Mutating a minibinder against a HigB family toxin

The target is a type II toxin-antitoxin system HigB family toxin from Bacteroidota: MVVISKTILNHFGLSHSDAADALNEWYEAVKSADWNNLAEIKQTFNSVDYVKNNRYVFNIKGNRYRLVALIFFNVRTVYIKWIGTHAEYDKIENIATIDLKKL

The starting binder is: DFEPFLEILKDIADDIKNNRGRRNRRDLEEDLEDLRKLLRNLERLDRRLTQQQQGRQQQRQRRRDRRQLRQIIRLAREIIRDVEREIRAD

The two are predicted to dock like this:
């Protein structure tokens, strides 16, 4: 898949050094993948959740961090929209429908 | 249907413009590499859709898909130019 962009991961890893290696592993796995549906994503990351509106939630470093990405199979693209702690993720009131500009 | 992805590319373009000067050169170069790969994939997809032959009802949907895909390609090229300009301004 094409992954846009590593910038958000690098920035998060600077302020959360325990996430840096796990984020790199996630990034390389996604770049090497060629997913066509959720079932294929789950073969790579068995704990991934589909929410709605192309929005997928990944666990990073066990349950410590959440990564929200939009995945578009027809253009082979993963857009990393948000990353944070589990506690920060739980404060998002409606990840399925929240305006992405506010996330 | 390409409309959802077109809307996301508009958000990406806005994010790049709003964060100009806030990213280091290495991160910009990695983003540029990923964006160039995206553009090549989009251009390849556009060529495949041009070569396919289908019935009249599918031709109307195909024209809309092709129009949306061309909008996406134009926006991806614009994003790439914006990133290239930011790298050169460093």
């Amino acid at each position: 898949m094409v992954v846009i962009s590593k910038t958000i991961l690098n920035h998060f890893g600077l302020s959360h050094s325990d996430a840096a290696d796990a984020l790199n592993e996630w990034y390389e796995a996604v770049k090497s993948a060629d997913w066509n549906n959720l079932a294929e994503i789950k073969q790579t990351f068995n704990s991934v959740d589909y929410v709605k509106n192309n929005r997928y939630v990944f666990n990073i470093k066990g349950n410590r961090y959440r990564l929200v990405a939009l995945i578009f199979f027809n253009v082979r693209t993963v857009y990393i929209k948000w990353i944070g702690t589990h506690a920060e993720y739980d404060k998002i009131e409606n990840i399925a429908t929240i305006d992405l500009k506010k996330l | 249907d390409f409309e959802p992805f077109l809307e996301i590319l508009k958000d990406i373009a806005d994010d790049i413009k709003n964060n100009r000067g806030r990213r280091n050169r290495r991160d910009l170069e990695e983003d540029l590499e990923d964006l160039r790969k995206l553009l090549r994939n989009l251009e390849r997809l556009d060529r495949r859709l041009t070569q396919q032959q289908q019935g009249r009802q599918q031709q109307r949907q195909r024209r809309r898909d092709r129009r949306q895909l061309r909008q996406i390609i134009r926006l991806a090229r614009e994003i790439i130019r914006d990133v290239e300009r930011e790298i050169r301004a460093d």

All structures and binding outcomes here are computed predictions, untested by experiment.

Q: Binder D1 hydrogen-bonds through its backbone to target N74, and N41, in helix 2, grazes target V2. What do D1T and N41L do?

A: Predicted binding is essentially unchanged, so the start remains the baseline. T1 keeps the bond, which needs no particular side chain, and L41 packs against target V75 and R76 without evident gain.

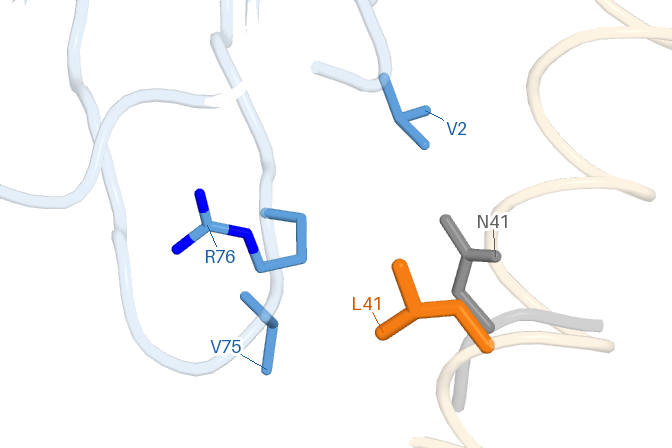
N41L near target V2, V75 and R76, with the old side chain gray, the new one orange and the target blue. Dashes in these pictures mark polar contacts in a single prediction; a bond that most other predictions lack is treated as absent in the text.

Q: In binder helix 1, F5 rests on target F72, V75 and T77, while D11 brushes target L100 and K101. How do F5Y and D11Y fare?

A: The pair is predicted to diminish binding. Y5 hydrogen-bonds to target N74, and Y11 lies against target Y79, L100 and K101. However, binder D1 and F2 lose their hold on the target's N74–V75 loop, which may outweigh those gains.

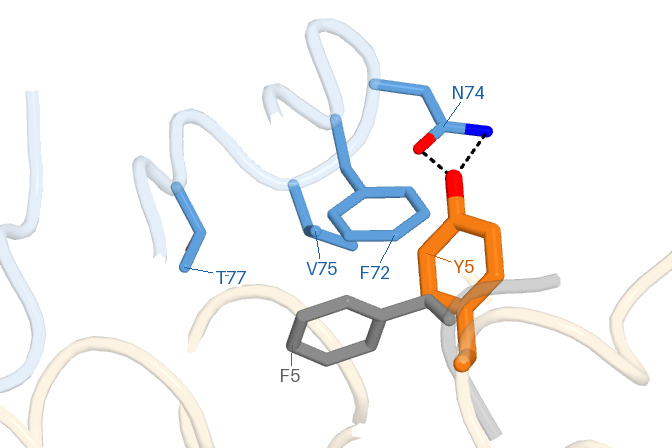
F5Y with target F72, N74, V75 and T77.

Q: Binder F2 covers target N74 and V75, and D11 lightly meets target L100 and K101. What follows from F2E with D11G?

A: Diminished binding is predicted. E2 finds no stable partner, and G11 only skims target Y79. A carboxylate is probably poor cover for valine, and glycine may loosen the helix.

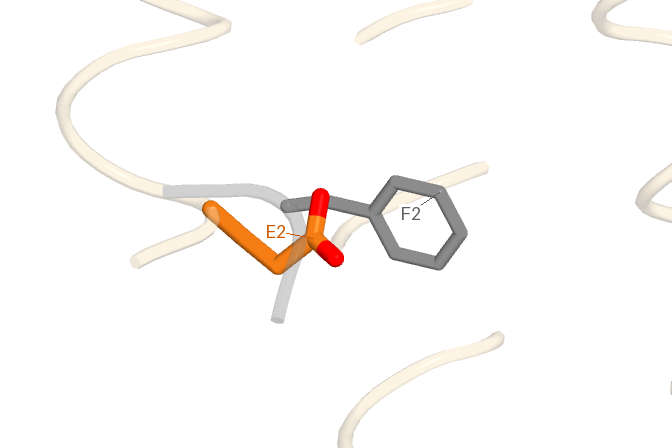
F2E, with the old binder laid onto the new pose and no target residue near enough to draw.

Q: Binder I8 nestles against target L70, F72 and Y79, and D31, in helix 2, hydrogen-bonds to target S5 and T7. What about I8N and D31S?

A: These are predicted to diminish binding. N8 keeps target Y79 and bonds to K81 but leaves L70 and F72, while S31 has no lasting contact. Likely the hydrophobic patch misses isoleucine, and serine is too short to reach the hydroxyls.

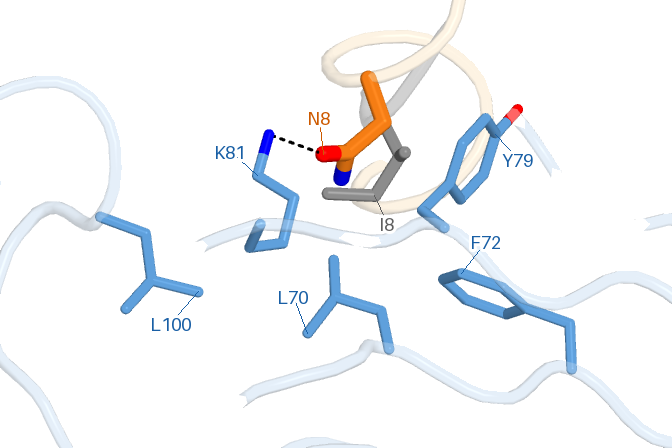
I8N with target L70, F72, Y79, K81 and L100.

Q: In binder helix 2, L35 just reaches target I4, and L42 sits on target V75. What happens with L35F and L42N?

A: They are predicted to boost binding, and both enter the baseline. F35 packs on target I4, N42 eases off V75, and binder D11 gains a salt bridge to target K101. The larger ring plausibly fills space beside I4, though neither mutation is tried alone.

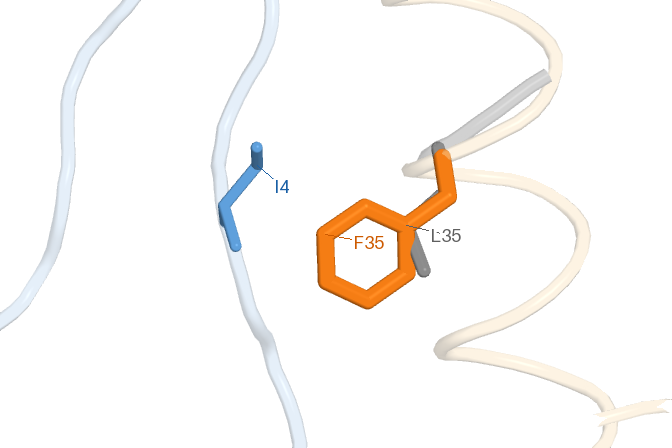
L35F beside target I4.

Q: Binder F2 lies on target N74 and V75, while D27 now contacts target T7 and hydrogen-bonds to H11. Do F2L and D27E help?

A: They are predicted to diminish binding. L2 barely reaches the loop, and E27 keeps the bond to target H11 but loses the packing. Leucine may be too small to replace the ring.

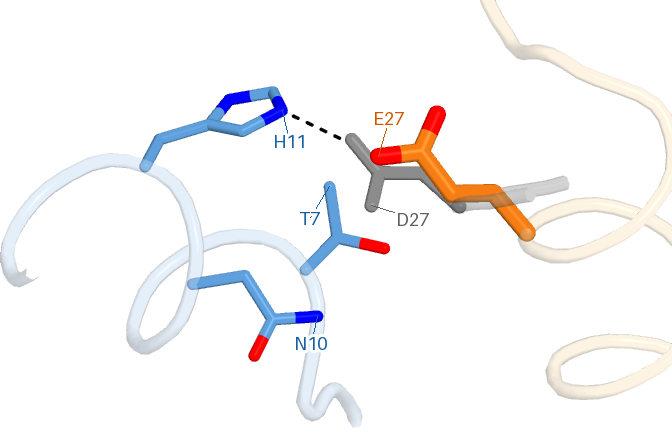
D27E with target T7, N10 and H11.

Q: Binder P4 leans on target F72, and E30 hydrogen-bonds to target N10. What comes of P4I and E30H?

A: Binding is predicted to diminish sharply. I4 still meets target F72, but H30 has no steady partner, and binder D1 and F2 release the target loop. Replacing proline may reshape the start of helix 1, compounding the lost bond.

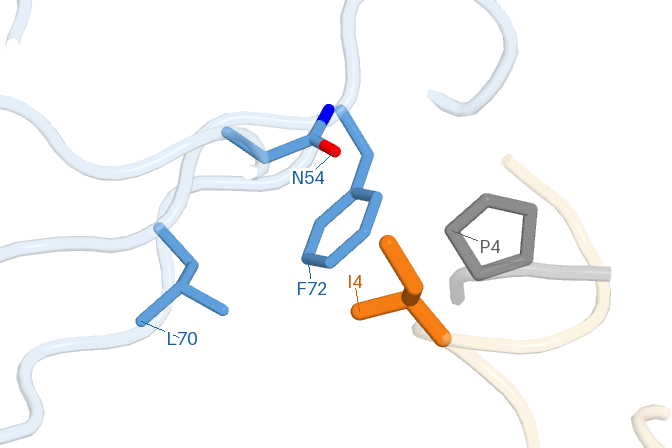
P4I with target N54, L70 and F72.

Q: Binder D11 forms a salt bridge with target K101, and N42 hardly touches target V75. How about D11N and N42Y?

A: The prediction is diminished binding. Y42 packs on target V75 and bonds to T77, but neutral N11 loses the salt bridge, and binder P4 leaves target F72. The new contacts apparently fail to cover these losses.

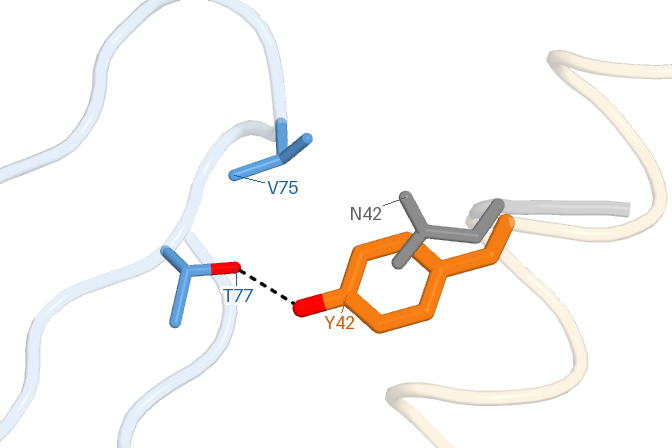
N42Y with target V75 and T77.

Q: Binder F5 sits on target F72, V75 and T77, and K37 grazes target V2 and K31. What if F5Y comes with K37F?

A: This trial is predicted to diminish binding. Y5 keeps its partners and adds a bond to target T77, while F37 packs on target V2 and K31. Binder L38 leaves target T77, but the contacts do not clearly explain the decline.

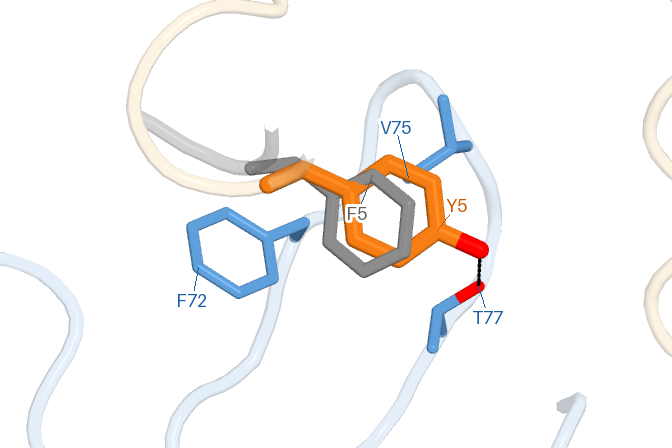
F5Y with target F72, V75 and T77.

Q: Binder F5 spans target F72, V75 and T77, and F35 rests on target I4. What do F5L and F35Q bring?

A: They are predicted to diminish binding greatly. L5 retains only target F72, Q35 scarcely meets target I4, and the binder's first two residues lose the loop. Removing a ring from each helix probably thins the hydrophobic interface too far.

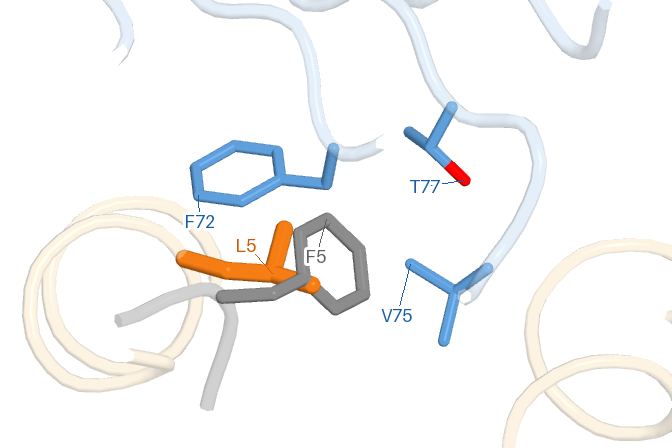
F5L with target F72, V75 and T77.

Q: Binder D27 touches target T7 and hydrogen-bonds to H11, while L45 brushes target N74. Where do D27Y and L45A lead?

A: Predicted binding diminishes. Y27 on the binder packs against target T7 and N10 without the bond to H11, and A45 loses contact. This polar patch may value hydrogen bonding over bulk.

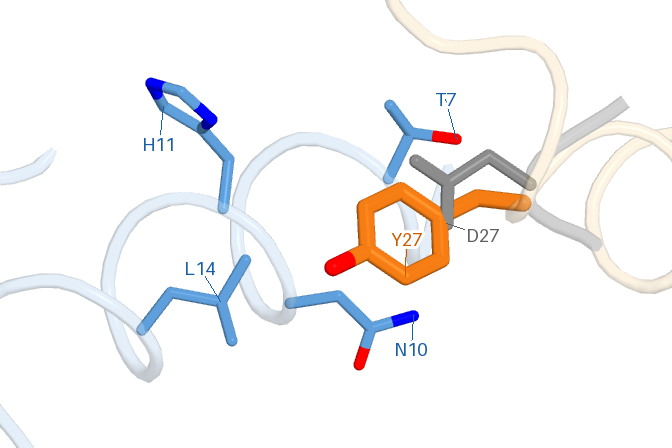
D27Y with target T7, N10, H11 and L14.

Q: Binder D11 pairs with target K101, D27 bonds to target H11, and D31 bonds to target S5 and T7. What do D11V, D27E and D31E do?

A: Together they are predicted to boost binding, and all three join the baseline. Both glutamates keep those bonds, and E31 adds packing on target S5. V11 only grazes target Y79, but binder D14 takes over K101, while binder D15 engages target Y79 and K81. This reshuffling may make D11 dispensable. D27E also appeared in a losing pair, so its own contribution is unclear.

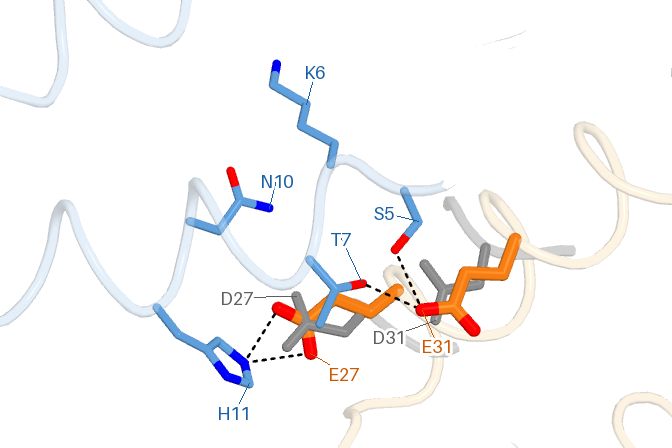
D27E and D31E with target S5, K6, T7, N10 and H11.

Q: Binder V11 skims target Y79, D15 bonds to target Y79 and K81, and R23, in a loop, lies on target T7. How do V11P, D15L and R23N fare?

A: A steep loss of binding is predicted, and the binder shifts position. P11 has no steady contact, L15 moves onto target T7 and I8, and N23 barely reaches T7. Proline likely distorts helix 1 just as the polar anchor at 15 disappears.

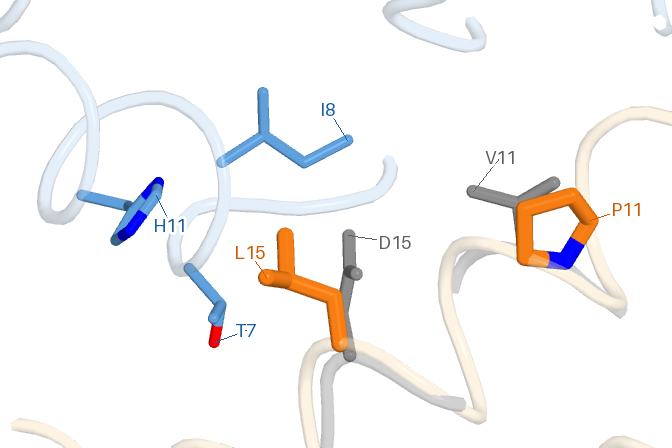
D15L and V11P with target T7, I8 and H11, the old binder laid onto the new pose.

Q: Binder F5 covers target F72, V75 and T77, and L45 lightly touches target N74. What about F5I with L45I?

A: The two are predicted to diminish binding. I45 gains target V75, but I5 loses target T77, and binder D15 loses its salt bridge. Branched isoleucine may fit this surface less well than a flat ring.

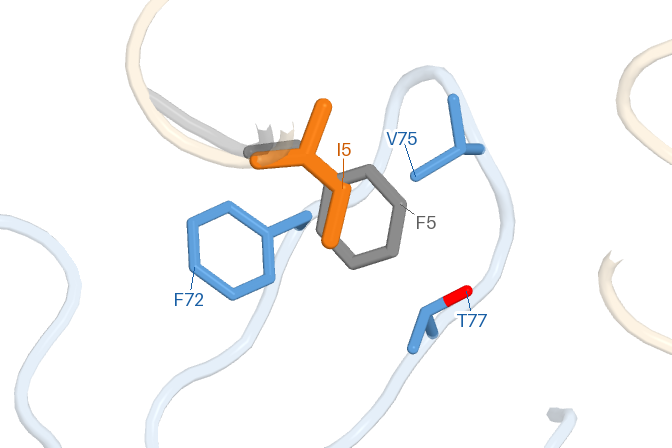
F5I with target F72, V75 and T77.

Q: Binder D1 holds target N74 through its backbone, and D34 now only brushes target V2, V3, I4 and Y27. What follows from D1S and D34Q?

A: This pair is predicted to boost binding and is carried into the baseline. S1 keeps the backbone bond, while Q34 packs on target V3 and hydrogen-bonds to its backbone. Binder E27 gains target N10 and E30 gains target Y27, although the D14 and D15 salt bridges go. Glutamine's longer reach and ability to donate hydrogen bonds plausibly suit the target's strand.

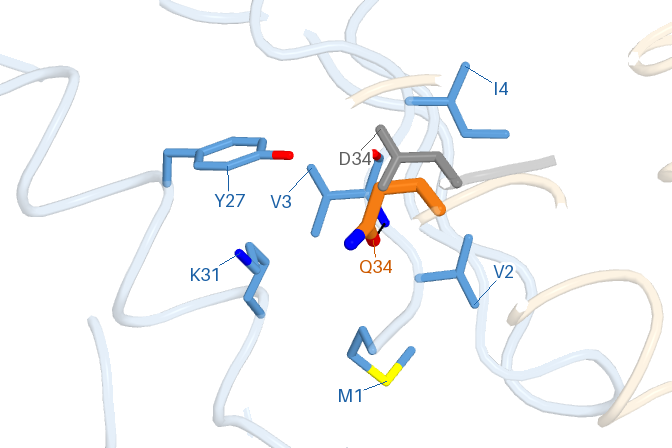
D34Q with target M1, V2, V3, I4, Y27 and K31.

Q: Binder P4 now grazes target N54 and F72, and E30 bonds to target Y27 and K31. What do P4I and E30H do in this setting?

A: They are predicted to diminish binding, though less severely than before. I4 packs on target F72, and H30 trades its polar bonds for contact with target K6. The binder's tip again loses target N74, which may contribute.

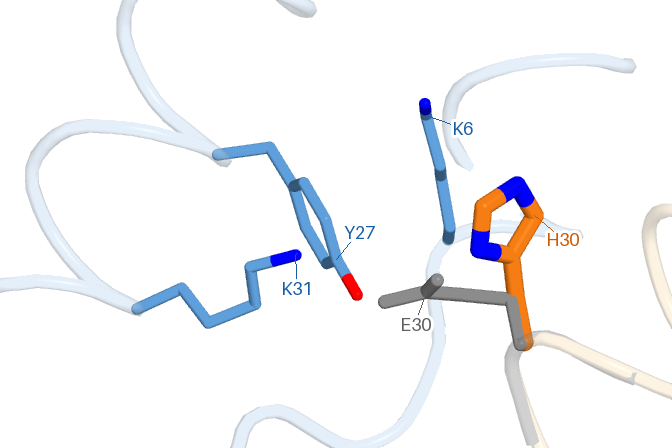
E30H with target K6, Y27 and K31.

Q: Binder E30 engages target Y27 and K31, E31 bonds to target S5 and T7, and Q34 holds target V3. What happens with E30R, E31R and Q34I?

A: Binding is predicted to diminish drastically, and no reliable pose emerges, so new contacts cannot be read. Two charge reversals near target lysines, plus a side chain unable to hydrogen-bond, probably dismantle the polar network.

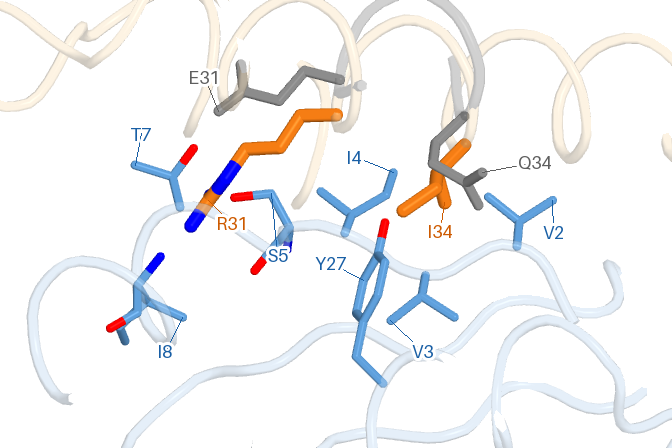
E31R and Q34I laid onto the earlier design's pose, with target V2, V3, I4, S5, T7, I8 and Y27.

Q: Binder F5 rests on target F72, V75 and T77, I12 on target I4 and Y79, and E30 on target Y27 and K31. How do F5Q, I12V and E30I fare?

A: Predicted binding holds about level, and the baseline stays. Q5 meets target F72 and bonds to Y79, V12 keeps target I4, and I30 touches target K6. The binder's tip releases the loop, but new contacts from binder P4 and E7 to target F72 and L100 may compensate. Neither F5 nor E30 appears indispensable.

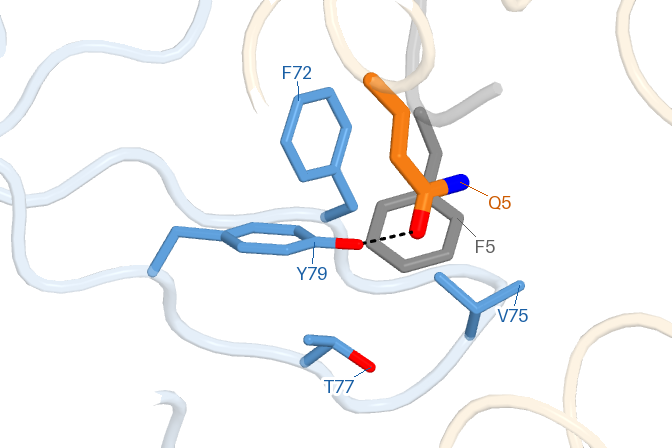
F5Q with target F72, V75, T77 and Y79.

The best design carries D1S, D11V, D27E, D31E, D34Q, L35F and L42N, and is predicted to bind far better than the start, with a confidently modelled interface: SFEPFLEILKVIADDIKNNRGRRNRRELEEELEQFRKLLRNNERLDRRLTQQQQGRQQQRQRRRDRRQLRQIIRLAREIIRDVEREIRAD

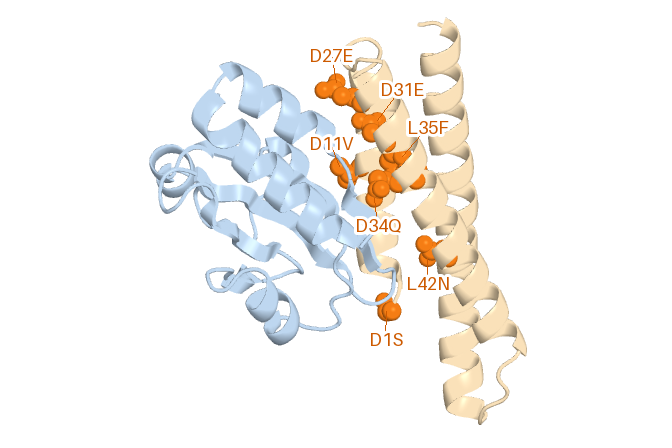
The final complex, with the target pale blue, the binder pale orange and side chains that differ from the start as orange spheres.

The predictions favor hydrophobic packing from binder helix 1: phenylalanines at 2 and 5 over target N74, V75, F72 and T77, and isoleucines at 8 and 12 against target L70, F72, Y79 and I4. Binder position 1 contributes its backbone, and D15 bonds to target Y79.

From helix 2, they favor F35 on target I4, Q34 against the backbone of target V3, and glutamates at 27, 30 and 31, which reach target N10 and H11, Y27 and K31, and S5 and T7, respectively.

They disfavor proline within helix 1, arginines replacing these glutamates, polar replacements at 8 and 35, and extra bulk that merely adds contacts. Releasing the target's N74–V75 loop usually accompanies weaker predicted binding. Because mutations are always tried together, each preference is an inference.